A protein surface that mixes acidic side chains with exposed tyrosines sets a binder a double problem: charged groups need partners to replace the water they lose, while aromatic rings need a close fit. The target here, a DUF3768 domain-containing protein from Hyphomicrobiales, presented such a surface to an 83-residue minibinder.

Target sequence: MHNCFSWYYWKLAIMTLDPSEIKKTASIRALNDVLRTQGIGGQVIVVGGLAQMEDDGFRQKVVTAVRKQKIVTGDKDDPYSEHDFGQVVVDGQKFLWKIDYYDLDYKYASEAPENAKITQRVLSIMFASDY

Starting binder sequence: REKLLLHVLGPTNSPLARAARRIARALGIELKVYAVPPTGSGPRLSEEEIAAVAEEHGRPLEDVIVLQPDATVDELIAAVARA

Folding the sequences together gives this model.
Amino acid sequence: MHNCFSWYYWKLAIMTLDPSEIKKTASIRALNDVLRTQGIGGQVIVVGGLAQMEDDGFRQKVVTAVRKQKIVTGDKDDPYSEHDFGQVVVDGQKFLWKIDYYDLDYKYASEAPENAKITQRVLSIMFASDY
Amino acid sequence: REKLLLHVLGPTNSPLARAARRIARALGIELKVYAVPPTGSGPRLSEEEIAAVAEEHGRPLEDVIVLQPDATVDELIAAVARA
């Protein structure tokens, strides 16, 4: 009886926790943070209407806001704990950013986003209305 | 496993792509997520494009599981179960 309850909680813990997945997630989060905050390990692009704007100063202001955003790991806006998606507000306008994980040829998604050697990481920044 | 699971078009790390990776890893099946260029989402794959993917990977068409960009996780599970 006592071991039965303990086994039940262990079963739930094993089903909800996978140490290899947690370690992979942490690696992905670190790679994503380096790209977002430093521009290293991938591409940073601006797309849609934001890319078309004549005002380069405003575009740079948005990029800077994304770079400086504080992210709460695993919150509502970061449900996978990867720091791969977010929002910022600049001058009363909402922008989205996301990080995608491609293979080296940009044809398929990376088979292992935690492995930078086989992954082309791309940060895209856009007006929220363009998403 | 011999079958190719193909998630067609969309963010490379969408909820569907993440679920597909978990299932493919657990069942030992090969997964390819056909990526959209960074600037958008692509259309549904045609039968001709699916056949080309199967040929590229040396697989008969019947071994390819195709999920369109708007597929749900439940549809993914059903598609894998039918394979």
């Amino acid at each position: 009886m006592h071991n039965c309850f303990s086994w039940y909680y262990w079963k739930l813990a094993i089903m909800t926790l996978d140490p290899s997945e947690i370690k992979k997630t942490a690696s992905i989060r670190a790679l994503n943070d380096v790209l977002r905050t430093q521009g290293i390990g991938g591409q940073v692009i601006v797309v849609g209407g934001l890319a078309q704007m004549e005002d380069d100063g405003f575009r740079q202001k948005v990029v800077t806001a994304v770079r400086k955003q504080k992210i709460v790991t695993g919150d509502k806006d970061d449900p996978y704990s990867e720091h791969d998606f977010g929002q910022v507000v600049v001058d009363g306008q909402k922008f989205l950013w996301k990080i995608d994980y491609y293979d080296l040829d940009y044809k398929y998604a990376s088979e292992a986003p935690e492995n930078a050697k086989i992954t082309q990481r791309v940060l895209s920044i856009m007006f929220a209305s363009d998403y | 496993r011999e079958k190719l699971l193909l998630h067609v078009l969309g963010p490379t790390n969408s909820p569907l792509a993440r679920a597909a990776r978990r299932i493919a890893r657990a069942l030992g099946i090969e997964l390819k997520v056909y990526a959209v260029p960074p600037t958008g989402s692509g259309p549904r794959l045609s039968e001709e494009e699916i056949a080309a993917v199967a040929e590229e990977h040396g697989r008969p068409l019947e071994d390819v599981i195709v999920l369109q960009p708007d597929a749900t996780v439940d549809e993914l599970i059903a598609a894998v179960a039918r394979a």

All complexes were modelled, so both structures and binding outcomes are predictions rather than measurements. Each step mutated the running best and was compared with it.

The first step changed binder alanine 35 to phenylalanine, and what it produced was weaker predicted binding. Ala35 had rested against target Tyr102 and Tyr108 while its backbone hydrogen-bonded to that of Lys107. The variant could not be placed reliably on the target, suggesting that a ring did not fit where a methyl group had.

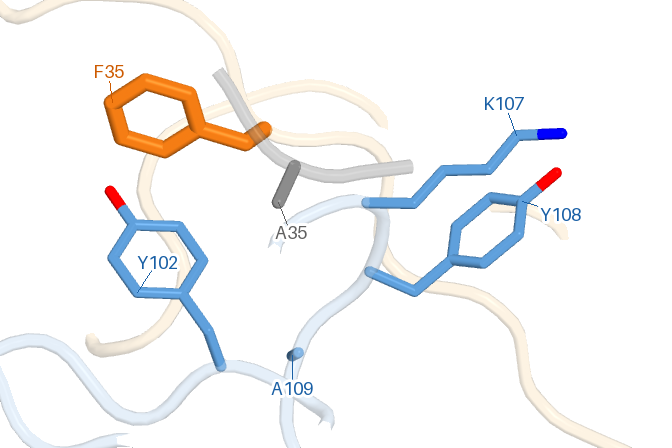
Alanine 35 to phenylalanine, with the old side chain gray, the new one orange, and target Tyr102, Lys107, Tyr108 and Ala109 blue. In every panel, a dashed line is a polar contact in that particular model; some don't hold up in repeat predictions, and the text doesn't count them.

According to the prediction, the arginine 21 to proline variant bound far worse than the running best. Arg21 had only grazed target Ala109 and Ser110, but it sat in the binder's first helix. Proline lacks the amide hydrogen that helical bonding requires, so a disturbed helix may explain why no dependable complex emerged.

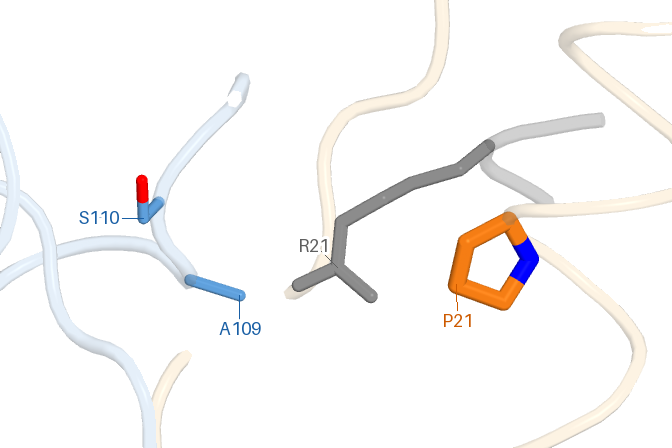
Arginine 21 to proline, beside target Ala109 and Ser110.

The computed effect of mutating serine 41 to arginine was neutral. Neither side chain at this loop position held a lasting contact. Elsewhere, binder Pro15 settled against target Tyr80 and binder Thr39 against target Met126, without evident benefit, and the starting design remained the running best.

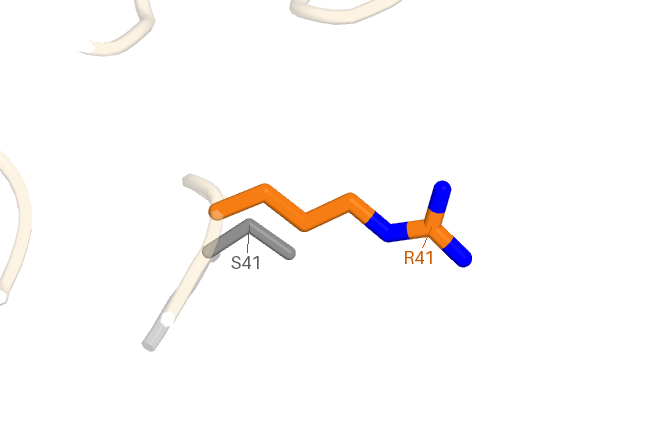
Serine 41 to arginine, with the old binder laid onto the new pose and no target residue near enough to draw.

The modelled outcome of changing arginine 25 to aspartate was no real change in binding. From the first helix, Arg25 had formed a salt bridge with target Glu21 while lying near the like charge of Lys24. Aspartate kept neither contact, so an attraction and a repulsion may have vanished together. The mutation was not kept.

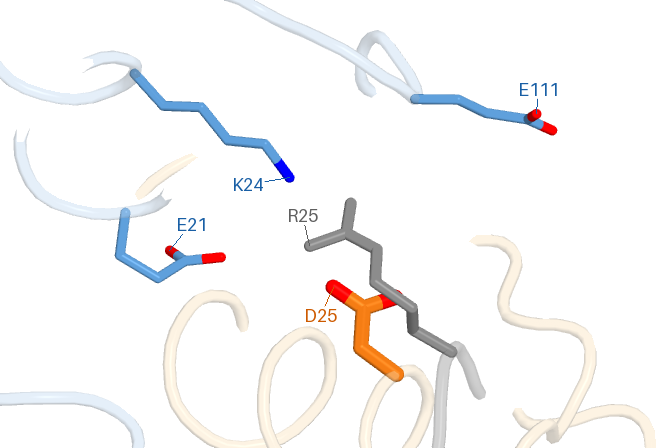
Arginine 25 to aspartate, with target Glu21, Lys24 and Glu111.

Relative to the running best, arginine 18 to lysine together with serine 41 to arginine made the predicted interaction far stronger. Arg18, in the first helix, had leaned on target Tyr80 and paired with Glu82 and Asp84. Lys18 paired with target Asp78 and Asp84 while lying against Tyr80 and Glu82. Binder Arg21 gained a salt bridge to target Glu82, and binder Asn13 traded its hydrogen bond to the target's Ile99 backbone for bonds to Glu82 and Tyr101.

Arg41 still held no contact and had been neutral alone, so the lysine probably drove the gain. Its compact charged tip may have suited the acidic cluster better than arginine's broad one. Both mutations were carried forward.

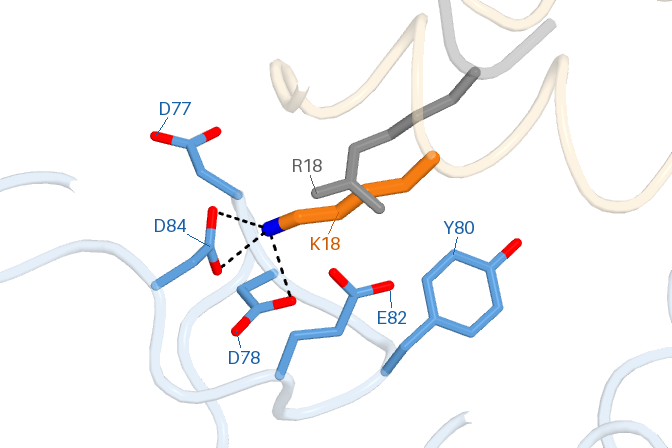
Arginine 18 to lysine, among target Asp77, Asp78, Tyr80, Glu82 and Asp84.

What threonine 12 to tyrosine produced was far weaker predicted binding. In its loop, Thr12 had hydrogen-bonded to target Asp100 and the Tyr101 backbone. Tyrosine spread across these residues and target Tyr102, Tyr108 and Ala109, but made none of those bonds. Neighbouring binder Asn13 also lost its bonds to target Glu82, Asp84 and Tyr101, as though the ring had pried the loop out of position.

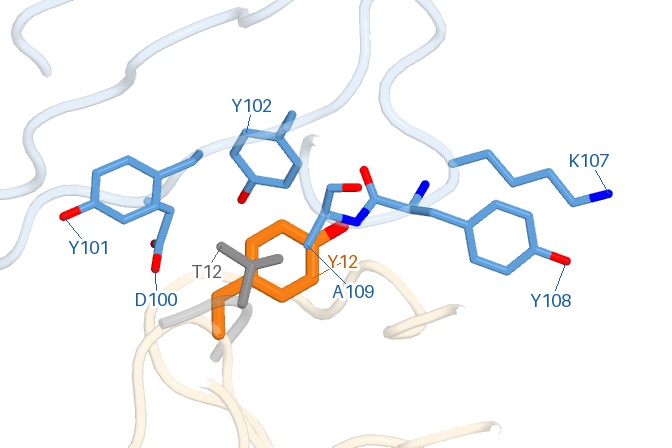
Threonine 12 to tyrosine, with target Asp100, Tyr101, Tyr102, Tyr108 and Ala109.

The histidine 7 to tyrosine variant was predicted to bind better than the running best. His7, on the first strand, had made no persistent contact, whereas Tyr7 reached target Tyr108, plausibly covering more of that ring. Binder Thr12 lost hydrogen bonds to target Asp100 and Tyr101, and binder Asn13 exchanged target Glu82 for the Ile99 backbone, so those particular bonds appeared dispensable. This variant became the running best.

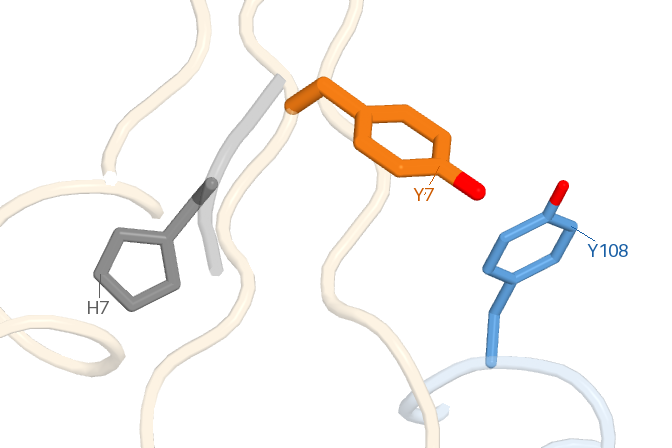
Histidine 7 to tyrosine, beside target Tyr108.

The effect of asparagine 13 to lysine on modelled binding was strongly negative. Asn13 had hydrogen-bonded from its loop to target Asp84, Ile99 and Asp100. Lysine formed salt bridges with target Glu82 and Asp84, but the binder shifted: its Thr12 left target Tyr102, and its Lys18 no longer lay against target Tyr80 and Glu82. The new charge pairs apparently cost more in overall fit than they returned.

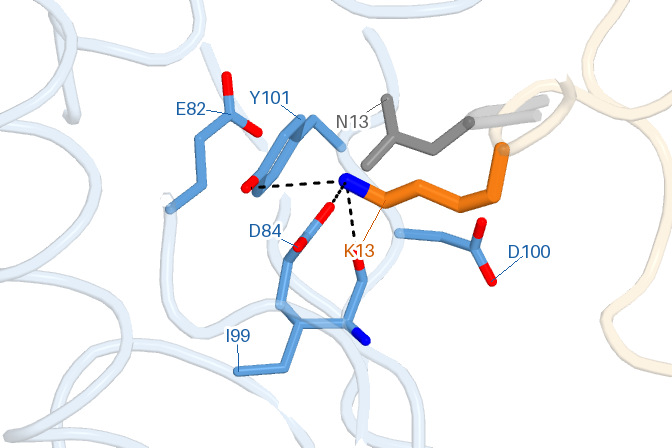
Asparagine 13 to lysine, with target Glu82, Asp84, Ile99, Asp100 and Tyr101.

The predicted outcome of threonine 12 to serine was essentially unchanged binding. In the running best, Thr12 touched target Tyr102 and Ala109. Serine touched target Tyr101 and Ala109 and hydrogen-bonded to Asp100 and the Tyr101 backbone, while binder Asn13 lost contacts with target Asp84 and Tyr101. Either small hydroxyl side chain seemed acceptable, and threonine stayed.

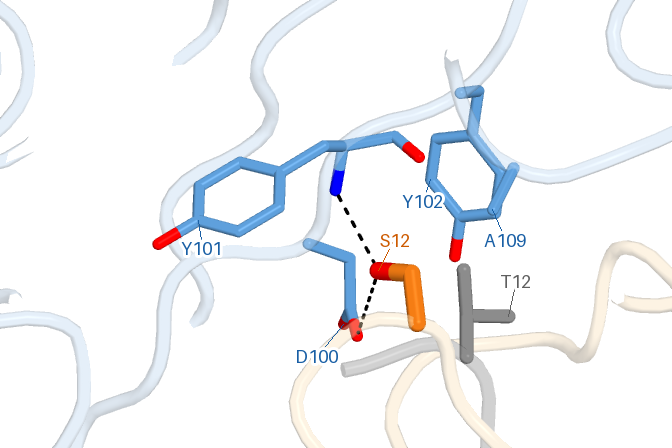
Threonine 12 to serine, with target Asp100, Tyr101, Tyr102 and Ala109.

Relative to the running best, arginine 25 to lysine made the computed interaction weaker. By now Arg25 formed salt bridges with target Glu21 and Glu114 and a hydrogen bond to the Glu111 backbone. Of these, lysine kept only Glu21, while touching target Met15 and staying near Lys24. Binder Lys18 and Arg21 both lost contacts with target Glu82, although binder Thr12 regained hydrogen bonds. The cost may have lain in this disturbance along the helix.

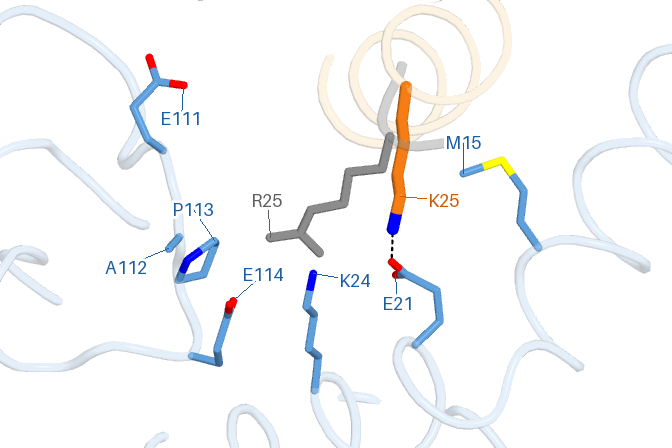
Arginine 25 to lysine, with target Met15, Glu21, Lys24, Glu111 and Glu114.

What lysine 32 to isoleucine and valine 33 to isoleucine produced together was far weaker predicted binding. On the second strand, Ile32 still met target Tyr108 but could not replace lysine's salt bridge to Glu111. Ile33 preserved valine's backbone bond and packing with target Ala109. Binder Tyr7, Lys18 and Arg21 lost contacts with target Tyr108, Tyr80 and Glu82, respectively. This step alone could not divide the blame.

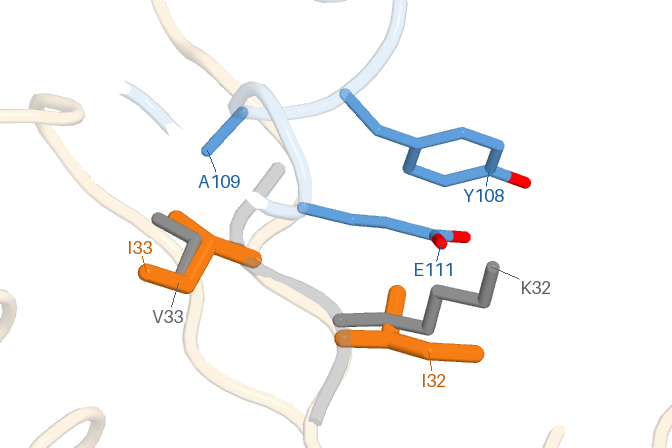
Lysine 32 to isoleucine and valine 33 to isoleucine, with target Tyr108, Ala109 and Glu111.

According to the prediction, the variant with only valine 33 to isoleucine bound no differently from the running best, which stayed in place. This loop residue held target Ala109 just as before. That pointed to the replacement of binder Lys32 as the likely source of the preceding loss, alone or in combination with Ile33.

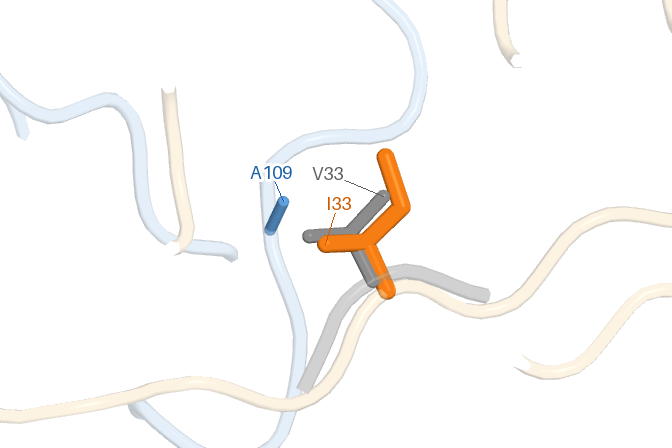
Valine 33 to isoleucine, beside target Ala109.

The joint effect of threonine 39 to tryptophan and alanine 81 to tryptophan on predicted binding was negative. Binder loop position 39 moved from target Met126 to Val47, and position 81, in the third helix, moved from target Tyr8 to Ser6, Trp7 and Trp10. Binder Lys18 and Ala35 lost their packing against target Tyr80 and Lys107, respectively. Added bulk may have unsettled the main interface, but neither mutation was tested separately.

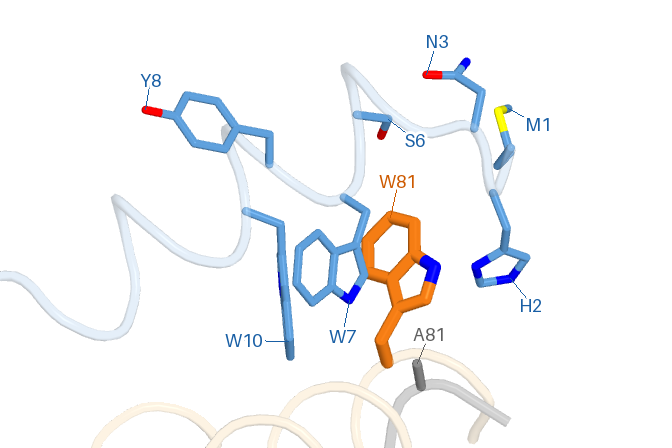
Alanine 81 to tryptophan, with target Ser6, Trp7, Tyr8 and Trp10.

The outcome of tyrosine 7 to tryptophan combined with alanine 78 to lysine was a large loss of modelled binding. Trp7 still lay against target Tyr108, and Lys78, in the binder's third helix, pressed on target Phe5, which alanine had only brushed. Binder Arg25 lost its bridge to target Glu114, while binder Thr12 and Tyr34 gained contacts. These changes neither explained so large a loss nor singled out either mutation.

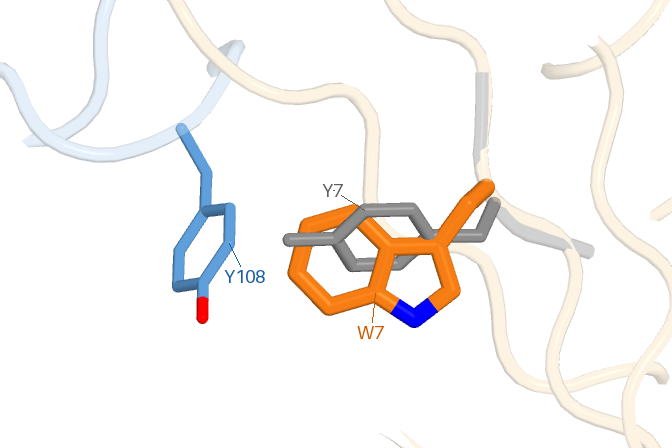
Tyrosine 7 to tryptophan, beside target Tyr108.

Relative to the running best, tyrosine 34 to proline made the predicted interaction stronger, and the mutation was kept. Both residues merely skimmed target Lys107 and Tyr108. Binder Arg41 came to rest on target Tyr131, while binder Tyr7 left target Tyr108, so the contacts gave no clear explanation. Proline may have stiffened the loop between binder Val33 and Ala35, whose backbones both bonded to the target.

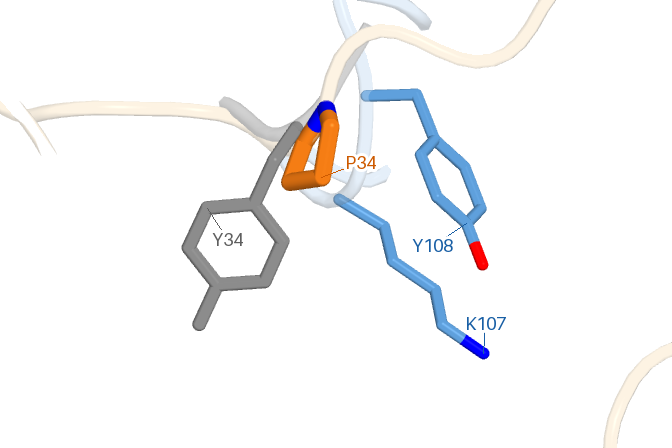
Tyrosine 34 to proline, with target Lys107 and Tyr108.

What arginine 25 to aspartate produced on this new background was practically unaltered predicted binding, and arginine stayed. Arg25 had paired with target Glu21 and Glu114 while sitting near Lys24. Aspartate reversed the arrangement, pairing with target Lys24 and sitting near Glu21. This mixed patch seemed to offer either charge both a partner and a penalty.

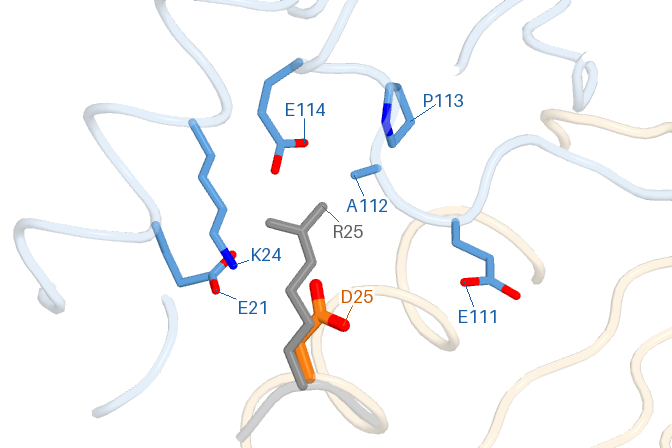
Arginine 25 to aspartate, with target Glu21, Lys24, Glu111 and Glu114.

The best design overall carried histidine 7 to tyrosine, arginine 18 to lysine, tyrosine 34 to proline and serine 41 to arginine. It was predicted to bind far better than the start, and its interface was modelled with confidence.

Final binder sequence: REKLLLYVLGPTNSPLAKAARRIARALGIELKVPAVPPTGRGPRLSEEEIAAVAEEHGRPLEDVIVLQPDATVDELIAAVARA

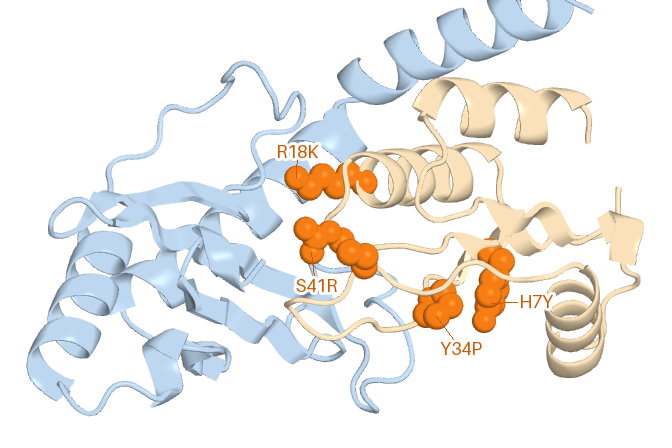
The whole final complex, with the target pale blue, the binder pale orange and the side chains that differ from the start as orange spheres.

The predictions favored a binder whose first helix offered positive charge to the target's acidic loop of Asp78, Glu82 and Asp84 and lay against Tyr80. Lysine was preferred to arginine at binder position 18, with Arg21 and Arg22 alongside. Position 25 accepted arginine or aspartate but fared worse with lysine, so charge alone was a poor guide there.

They also favored close backbone pairing of binder residues 33 and 35 with target Ala109 and Lys107, using valine or isoleucine at 33, proline at 34 and a small alanine at 35. Near target Tyr108, the preferred binder residues were lysine at 32 and tyrosine at 7, although the former's salt bridge and the latter's ring contact did not persist in the final model. The binder loop facing target Asp100 to Tyr102 did best with threonine or serine at 12 and asparagine at 13. The changes to avoid, by these predictions, were aromatic bulk at 12 or 35, lysine at 13 and proline at helical position 21, and less certainly, since they were tried only in pairs, isoleucine at 32, lysine at 78 and tryptophan at 7, 39 or 81.